Designing a minibinder for a Rhizobium calcium-binding protein

Target sequence: MVTEAANGGIDTIKTTLASYTLASLTNVENLVYTGSSDFAGTGNASANAIIGGAGNDTLDGAAGADTLTGGIGNDIYVVDNAGDLVVENAGEGTDTVKTSLASYTLGSNVENLTYTGTAAFTGTGNSLDNVITGGSGANRLSGGGGDDILIGGAAADTFVYGADGGIDTIVGFVASGTAHDVLAVDSSVFADWAHLLAASAQSGSDVIITADADDKIILKNVTVASLQPANVQFV

Starting binder: AAEIINHGKRPTKAELEFKLAILERAQAQNEVEYSHYLRRGIRNPATEANFAVLRDTIIRRIADTREQLAAA

Modelled complex:
């Protein structure tokens, strides 16, 4: 067992073990994987810095406001504190944040966001092409810029499409019933229902709503005939 | 195997400078994403709060790291 006295300075665990936890090492601040394979690192209740290096890592800061750096590879960050920082460089792979927080906004250079809870969730992407997956509760999902995929599930969800929103794909949009979904669209993109409907076309099983060549909303497995004014809010 | 590095010792100046560089990059990235968010036009209070928490957290950690550098 490794222990640290409270005033012993900043301690680092370096490990080549494929998984390591600081849970029982309450006075250790840093965890660094120095091997070359996939790493699973878990922090303690303190503010930890966890570095995964190469490989497809899973980094969980646990409690505390942590700094998580997966490095090169397709990394998974488990975020349960609003103060957790996920630090990625451009081109370091396809990275995912998994969170139980009621709201989360992806920082730069992170591609995917998955809500792991069952309550209402507000998820916001960044300027990249993002995949954002909400939970079973009511979700409010915004891809931001880039070409995004938004997955809301069963409850009545709101999908946000702002100016310069790119080509966004909405999976599981429910147009009818008491728990129908809503598109919240910037009025500068489409001014009203008539303009949005005129821009809507059926493409196979999907609806494509075209603002211009680079800005579209794709509703997977939806018919144009099923859309109604209650499905769109102009903001 | 696992080993303790720097147990009982203060971080070196080089280690603190490296930590500061990471935090300053995170600060710049957060500011850029916030500016992009504002340009998209649709505002949300929860999203605003998320940006604010990250900004405040980064500011505090930069200040702490600079204080340690001044003492090193």
């Amino acid at each position: 067992m490794v222990t640290e006295a409270a005033n012993g300075g900043i301690d680092t665990i370096k490990t080549t073990l494929a998984s390591y936890t600081l849970a029982s090492l309450t006075n250790v601040e840093n965890l660094v994987y120095t091997g070359s394979s996939d790493f699973a690192g878990t922090g303690n209740a303190s503010a930890n810095a966890i570095i995964g290096g190469a490989g497809n890592d899973t980094l969980d800061g646990a409690a505390g406001a942590d700094t998580l750096t997966g490095g090169i590879g397709n990394d998974i960050y488990v975020v349960d504190n609003a103060g957790d920082l996920v630090v990625e460089n451009a081109g370091e792979g396809t990275d995912t944040v998994k969170t139980s927080l009621a709201s989360y906004t992806l920082g730069s250079n992170v591609e995917n966001l998955t809500y792991t809870g069952t309550a209402a969730f507000t998820g916001t992407g960044n300027s990249l092409d993002n995949v954002i997956t909400g939970g079973s509760g009511a979700n409010r999902l915004s891809g931001g810029g880039g070409d995004d995929i938004l997955i809301g599930g069963a409850a009545a969800d709101t999908f946000v499409y702002g100016a310069d929103g790119g080509i966004d794909t909405i999976v599981g949009f429910v147009a009818s019933g008491t728990a129908h979904d809503v598109l919240a669209v910037d009025s500068s993109v489409f001014a009203d229902w008539a303009h949005l409907l005129a821009a809507s076309a059926q493409s196979g099983s999907d609806v494509i709503i075209t603002a211009d060549a680079d800005d579209k909303i794709i509703l997977k497995n939806v018919t144009v005939a099923s859309l109604q004014p209650a499905n769109v809010q102009f903001v | 195997a696992a080993e303790i590095i720097n147990h009982g010792k203060r971080p070196t100046k080089a280690e603190l400078e490296f930590k500061l560089a990471i935090l300053e990059r995170a600060q710049a990235q957060n500011e850029v994403e916030y500016s992009h968010y504002l340009r998209r036009g649709i505002r949300n209070p929860a999203t605003e709060a998320n940006f604010a928490v990250l900004r405040d957290t980064i500011i505090r950690r930069i200040a702490d790291t600079r204080e340690q550098l001044a003492a090193a």

The structures and binding effects described here all come from computation, and none was measured in an experiment.

1. In the starting binder, Ala1 hydrogen-bonds through its backbone to target Thr16, Ala2 in the short strand rests on target Tyr20, and loop residue Lys9 grazes target Gly8 to Ile10. What does p.Ala1Gln + p.Ala2Val + p.Lys9Gly do? This trial is computed to be favorable and becomes the parent, the best design so far. Val2 now reaches target Ile13 and Leu17 as well as Tyr20, while the backbones of Gln1 and Gly9 add bonds to target Thr15 and Asp11, respectively. Better filling of a hydrophobic patch is a plausible reason, though no change is tested alone.

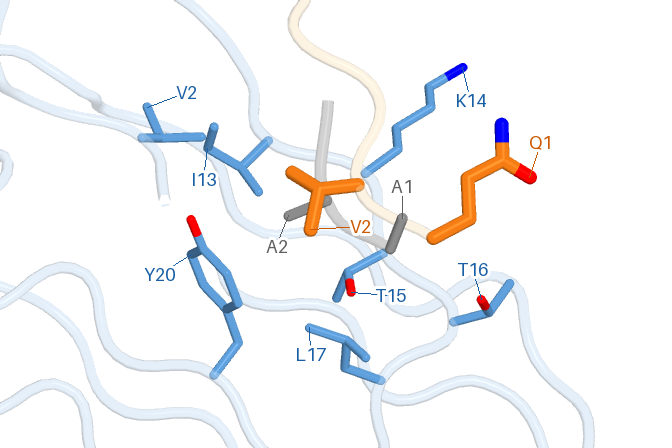
Changes p.Ala2Val and p.Ala1Gln near target Ile13, Thr16, Leu17 and Tyr20, with old side chains gray, new ones orange and target residues blue. Each close-up shows one of several predicted models, with close polar atoms joined by dashes; the text counts only contacts that most of the models share.

2. Binder Val2 occupies that patch, Glu33 in the first helix hydrogen-bonds to target Ser108 and Ser127, and Arg61 in the second bonds to target Thr67 and nearby backbone. How does p.Val2Thr + p.Glu33Arg + p.Arg61Leu fare? Predicted binding is far weaker, with no reliable binding arrangement. A hydroxyl on a hydrophobic patch, a reversed charge or the loss of arginine's hydrogen bonds could each be responsible.

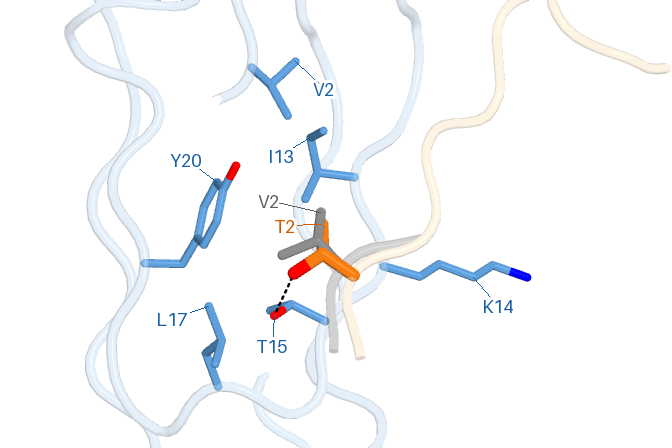
Change p.Val2Thr beside target Ile13, Leu17 and Tyr20.

3. Binder Glu15 and Leu54 only brush the target, at Thr12 and at Asp84 and Leu85, whereas Glu33 engages the two target serines. What follows from p.Glu15Lys + p.Glu33Gly + p.Leu54Thr? The calculation strongly disfavors it and cannot place the binder with confidence. Glycine has no side chain to bond with the serines and tends to destabilize helices, making it a reasonable suspect.

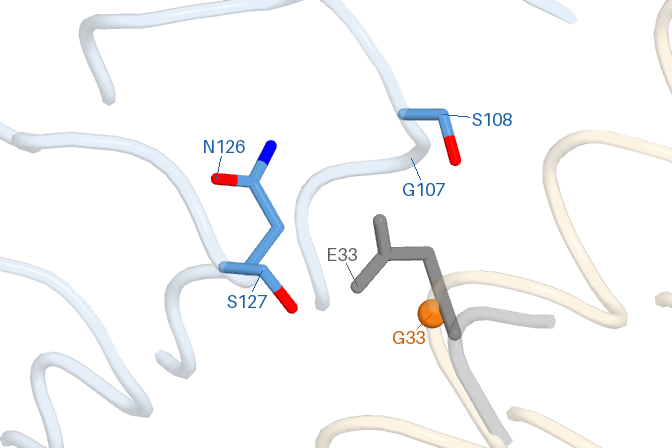
Change p.Glu33Gly near target Ser108 and Ser127, with the variant overlaid on the earlier design's pose.

4. The backbone of binder His7 bonds to target Gly9 and Asp11, Thr47 in the second helix bonds to target Thr124, and Glu33 still meets the serines. What is expected of p.His7Lys + p.Glu33His + p.Thr47His? It is predicted to be highly deleterious, again without a dependable pose. All three trials lacking a pose replace Glu33, suggesting that its carboxylate matters, although other changes always accompany it.

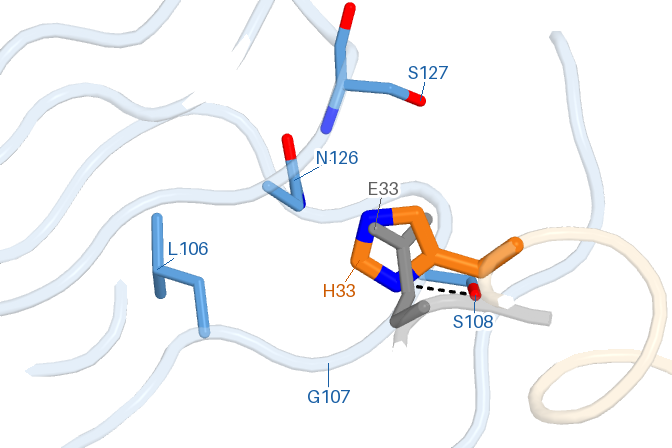
Change p.Glu33His beside target Ser108, Asn126 and Ser127.

5. Binder Ile5 pairs its backbone with target Asp11 and Thr12, and His36 in the first helix hydrogen-bonds to target Ser127. Where does p.Ile5Pro + p.His36Phe lead? The variant is predicted to bind more weakly. Pro5 touches target Lys14 but loses the pairing, and Phe36 merely leans on Ser127. Both losses make chemical sense: proline lacks the backbone NH used in strand pairing, and phenylalanine has no polar group to offer serine.

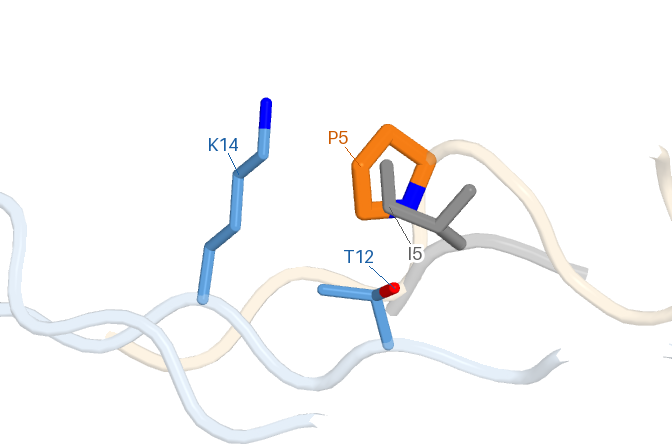
Change p.Ile5Pro beside target Thr12 and Lys14.

6. Binder His7 makes its backbone bonds to target Gly9 and Asp11, while Arg61 bonds to target Thr67 and the backbone of Ala65, Asp66 and Gly83. What happens with p.His7Arg + p.Arg61Lys? Predicted binding is stronger, and this becomes the parent. Arg7 gives up Gly9 but lies against Asp11, where a positive charge may help. Of its predecessor's bonds, Lys61 keeps only the one to Ala65, and it still packs against target Leu85. Arginine's wider network thus appears dispensable.

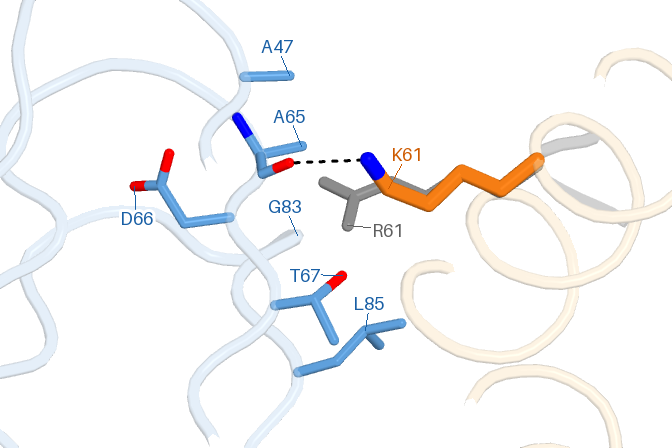
Change p.Arg61Lys among target Ala65, Asp66, Thr67, Gly83 and Leu85.

7. In the binder's strand, Val2 contacts target Ile13, Leu17 and Tyr20, and Glu3 pairs with the backbone of target Lys14. How does p.Val2Ile + p.Glu3Arg compare? It is computed to be very unfavorable. Ile2 trades Ile13 for target Val2, and Arg3 keeps the pairing. Isoleucine may fit the patch less well, or arginine may be repelled by Lys14, but the modest shift in contacts leaves so large an effect unexplained.

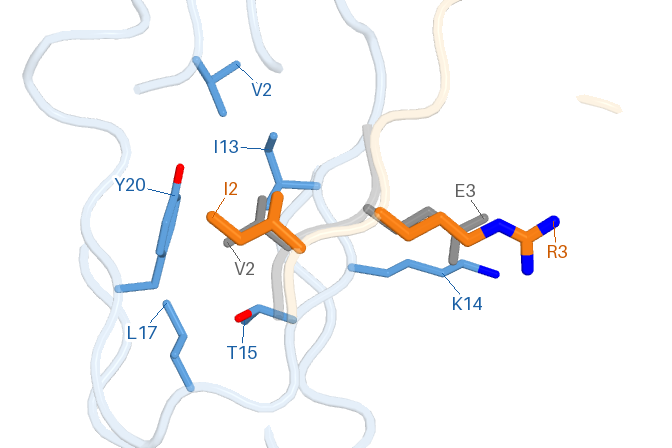
Changes p.Val2Ile and p.Glu3Arg near target Val2, Ile13, Lys14, Leu17 and Tyr20.

8. Binder Arg7 lies on target Asp11, Gly8 skims the adjoining target loop, and Ala46 in the second helix touches target Thr122. What comes of p.Arg7Glu + p.Gly8Lys + p.Ala46Leu? Much weaker binding is predicted. Glu7 and Lys8 bond to the backbone of target Gly9, and Leu46 adds target Ser103. However, position 7 lets go of Asp11, and binder Glu15 now sits near that like charge. Repulsion around Asp11 is a likely contributor.

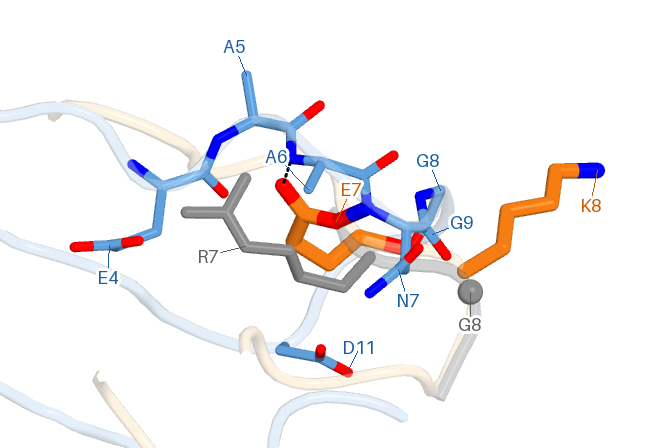
Changes p.Arg7Glu and p.Gly8Lys beside target Gly8, Gly9 and Asp11.

9. Binder Gln1 bonds through its backbone to target Thr15 and Thr16, while Leu54 and Thr57 in the second helix both touch target Gly83. What is the effect of p.Gln1Ala + p.Leu54Lys + p.Thr57Val? It is predicted to be neutral, and the parent stays. Ala1 and Val57 preserve the old contacts, which apparently need neither an amide nor a hydroxyl side chain. Lys54 shifts to target Leu85 and bonds to the backbone of target Thr105.

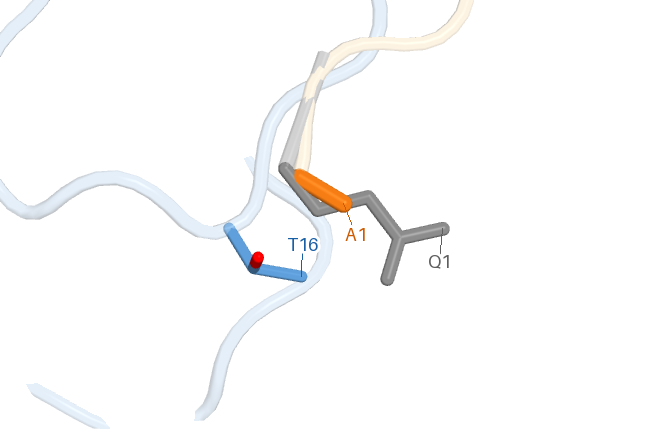
Change p.Gln1Ala beside target Thr16.

10. In the binder's first helix, Lys19 has no lasting target contact, Leu23 grazes target Thr67 and Leu85, and Arg25 hydrogen-bonds to target Asn89. How does p.Lys19Gly + p.Leu23Met + p.Arg25Ala turn out? The calculation disfavors it by a wide margin. Gly19 and Ala25 make no steady contact, Met23 only brushes Leu85, and binder residues 5 and 7 lose their bonds to target Asp11. New bonds appear elsewhere, but probably cannot offset the loss of Asn89 and a helix loosened by glycine.

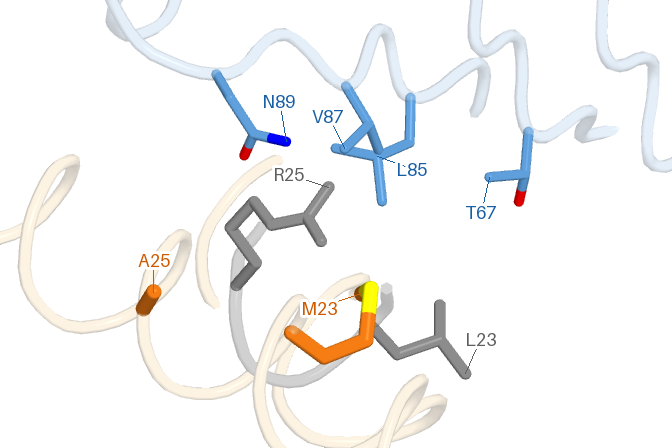
Changes p.Arg25Ala and p.Leu23Met near target Thr67, Leu85, Val87 and Asn89.

11. Binder Val2 sits in the hydrophobic patch, and Asn6, just past the strand, rests on target Ile10. What does p.Val2Ala + p.Asn6Ile bring? The variant is predicted to bind far more weakly. Both new side chains make only glancing contact, and binder Ile5 takes over from Glu3 in pairing with target Lys14, suggesting that the strand has slipped. The starting design paired normally with Ala2, so the smaller side chain is unlikely to be the whole explanation.

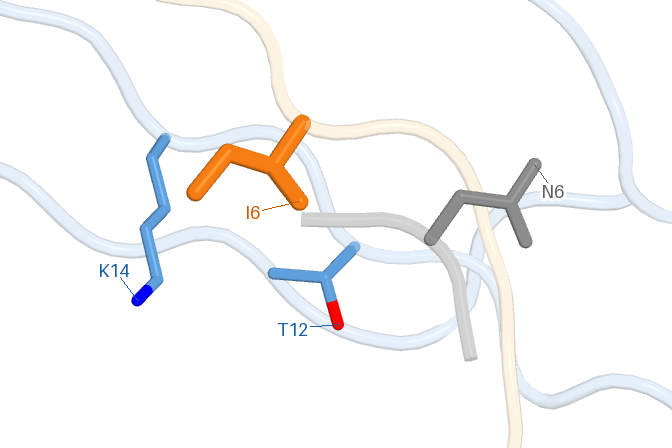
Change p.Asn6Ile near target Thr12 and Lys14, with the old binder overlaid on the new pose.

12. Binder Ile5 pairs with target Asp11 and Thr12 and packs against Thr12 and Lys14, Ala49 has no steady partner, and Leu54 touches target Gly83. What results from p.Ile5Val + p.Ala49Glu + p.Leu54Arg? The combination is predicted to be beneficial and becomes the parent. Val5, also a good strand former, keeps those contacts except Asp11, and Glu49 stays clear of the target. Arg54 bonds to the backbone of target Thr105. That may help, but Lys54 did likewise in a neutral trial, so the source of the gain is uncertain.

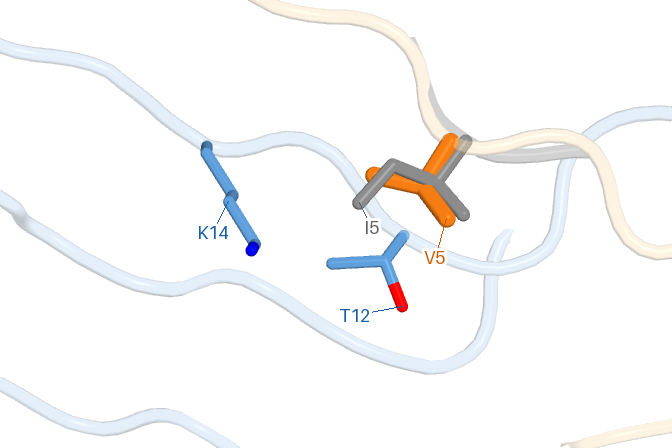
Change p.Ile5Val beside target Thr12 and Lys14.

13. Binder Arg7 now only grazes target Asp11, His36 bonds to target Ser127, and Val53 in the second helix covers target Ala82. How does p.Arg7Lys + p.His36Tyr + p.Val53Ala perform? Predicted binding is weaker. Lys7 and Ala53 have no steady contacts, and Tyr36 packs against Ser127 without bonding, as phenylalanine did. Histidine's ring nitrogens may be better placed for this serine, though the lost packing on Ala82 could matter too.

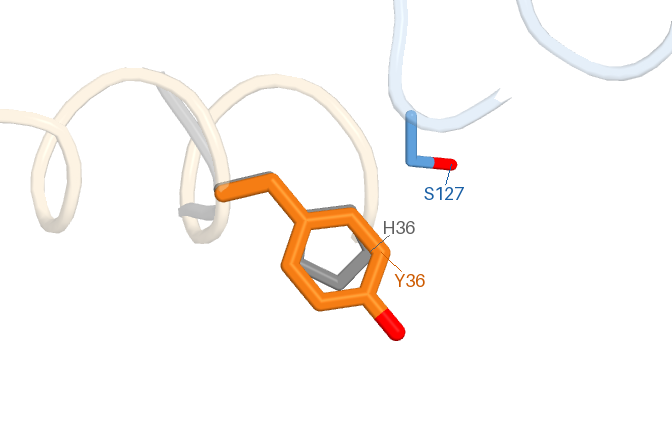
Change p.His36Tyr beside target Ser127.

14. Binder Gly8 skirts target Gly8, Gly9 and Asp11; Arg40, late in the first helix, bonds to target Ser127 and the Ala163 backbone; and Arg54 bonds to the target Thr105 backbone. What about p.Gly8Ser + p.Arg40Phe + p.Arg54Tyr? This is computed to be strongly unfavorable. Ser8 has no steady partner, and Tyr54 moves to target Leu85 and Val86. Phe40 keeps its backbone bond and packs on target Ala163 and Asp164, but neither it nor binder His36 bonds to Ser127. Aromatic packing seems a poor substitute for these polar contacts.

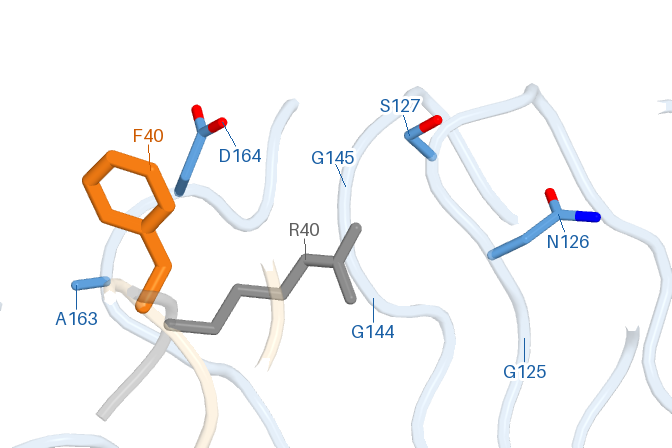
Change p.Arg40Phe near target Ser127, Gly144, Ala163 and Asp164.

15. Binder Glu3 pairs with and lies against target Lys14, while Asn50 in the second helix hydrogen-bonds along target Ser103, Tyr104 and Thr105. What does p.Glu3Ile + p.Asn50Gln yield? It is disfavored by the calculation. Ile3 keeps the pairing but loses the packing and the charge that complements lysine. Gln50 still bonds to Thr105 and the Ser103 backbone, but not to the Ser103 side chain or Tyr104 backbone. The longer amide may fit this strand less closely.

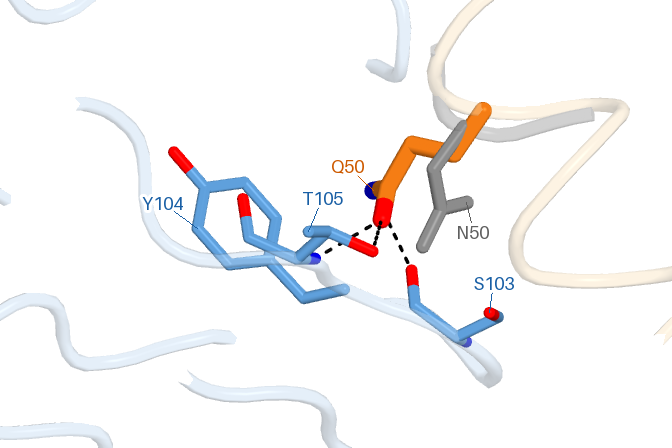
Change p.Asn50Gln beside target Ser103, Tyr104 and Thr105.

The best design comes from trial 12 and carries the changes of trials 1, 6 and 12. It has a confidently modelled interface and is predicted to bind far more tightly than the starting binder.

Final binder: QVEIVNRGGRPTKAELEFKLAILERAQAQNEVEYSHYLRRGIRNPATEENFAVRRDTIIRKIADTREQLAAA

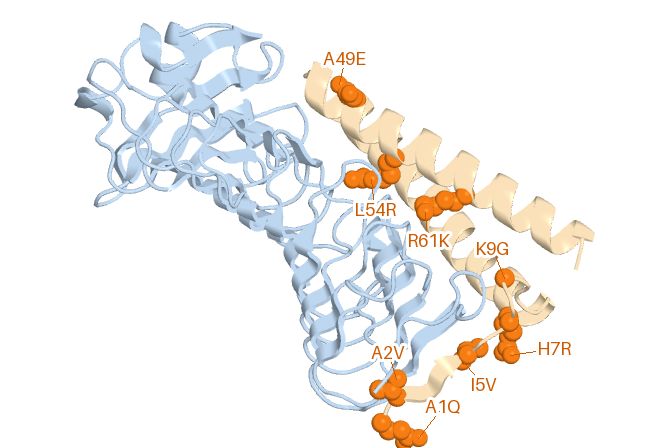
The final complex, with the target pale blue, the binder pale orange and side chains that differ from the start as orange spheres.

Because changes were always grouped, preferences at single positions are inferences. The predictions favor a binder strand paired with target Thr12 to Thr16, with valine at position 2 on the hydrophobic patch, glutamate at 3 beside target Lys14 and a strand-forming residue at 5. In the following loop they favor Asn6, Arg7 and glycines at 8 and 9.

Along the helices, they favor hydrogen-bonding side chains: Arg25 for target Asn89; Glu33, His36 and Arg40 for target Ser108 and Ser127; Thr47 for target Thr124; Asn50 and Arg54 for the target strand around Thr105; and Lys61 for target Ala65. Nonpolar packing comes from binder Val53 on target Ala82, and from Phe18, Ile22, Ile42, Phe51 and Ile58, which were never varied. The predictions argue against proline in the strand, glycine within the first helix, negative charge near target Asp11, and bulky aromatic replacements for the residues bonding to target Ser127.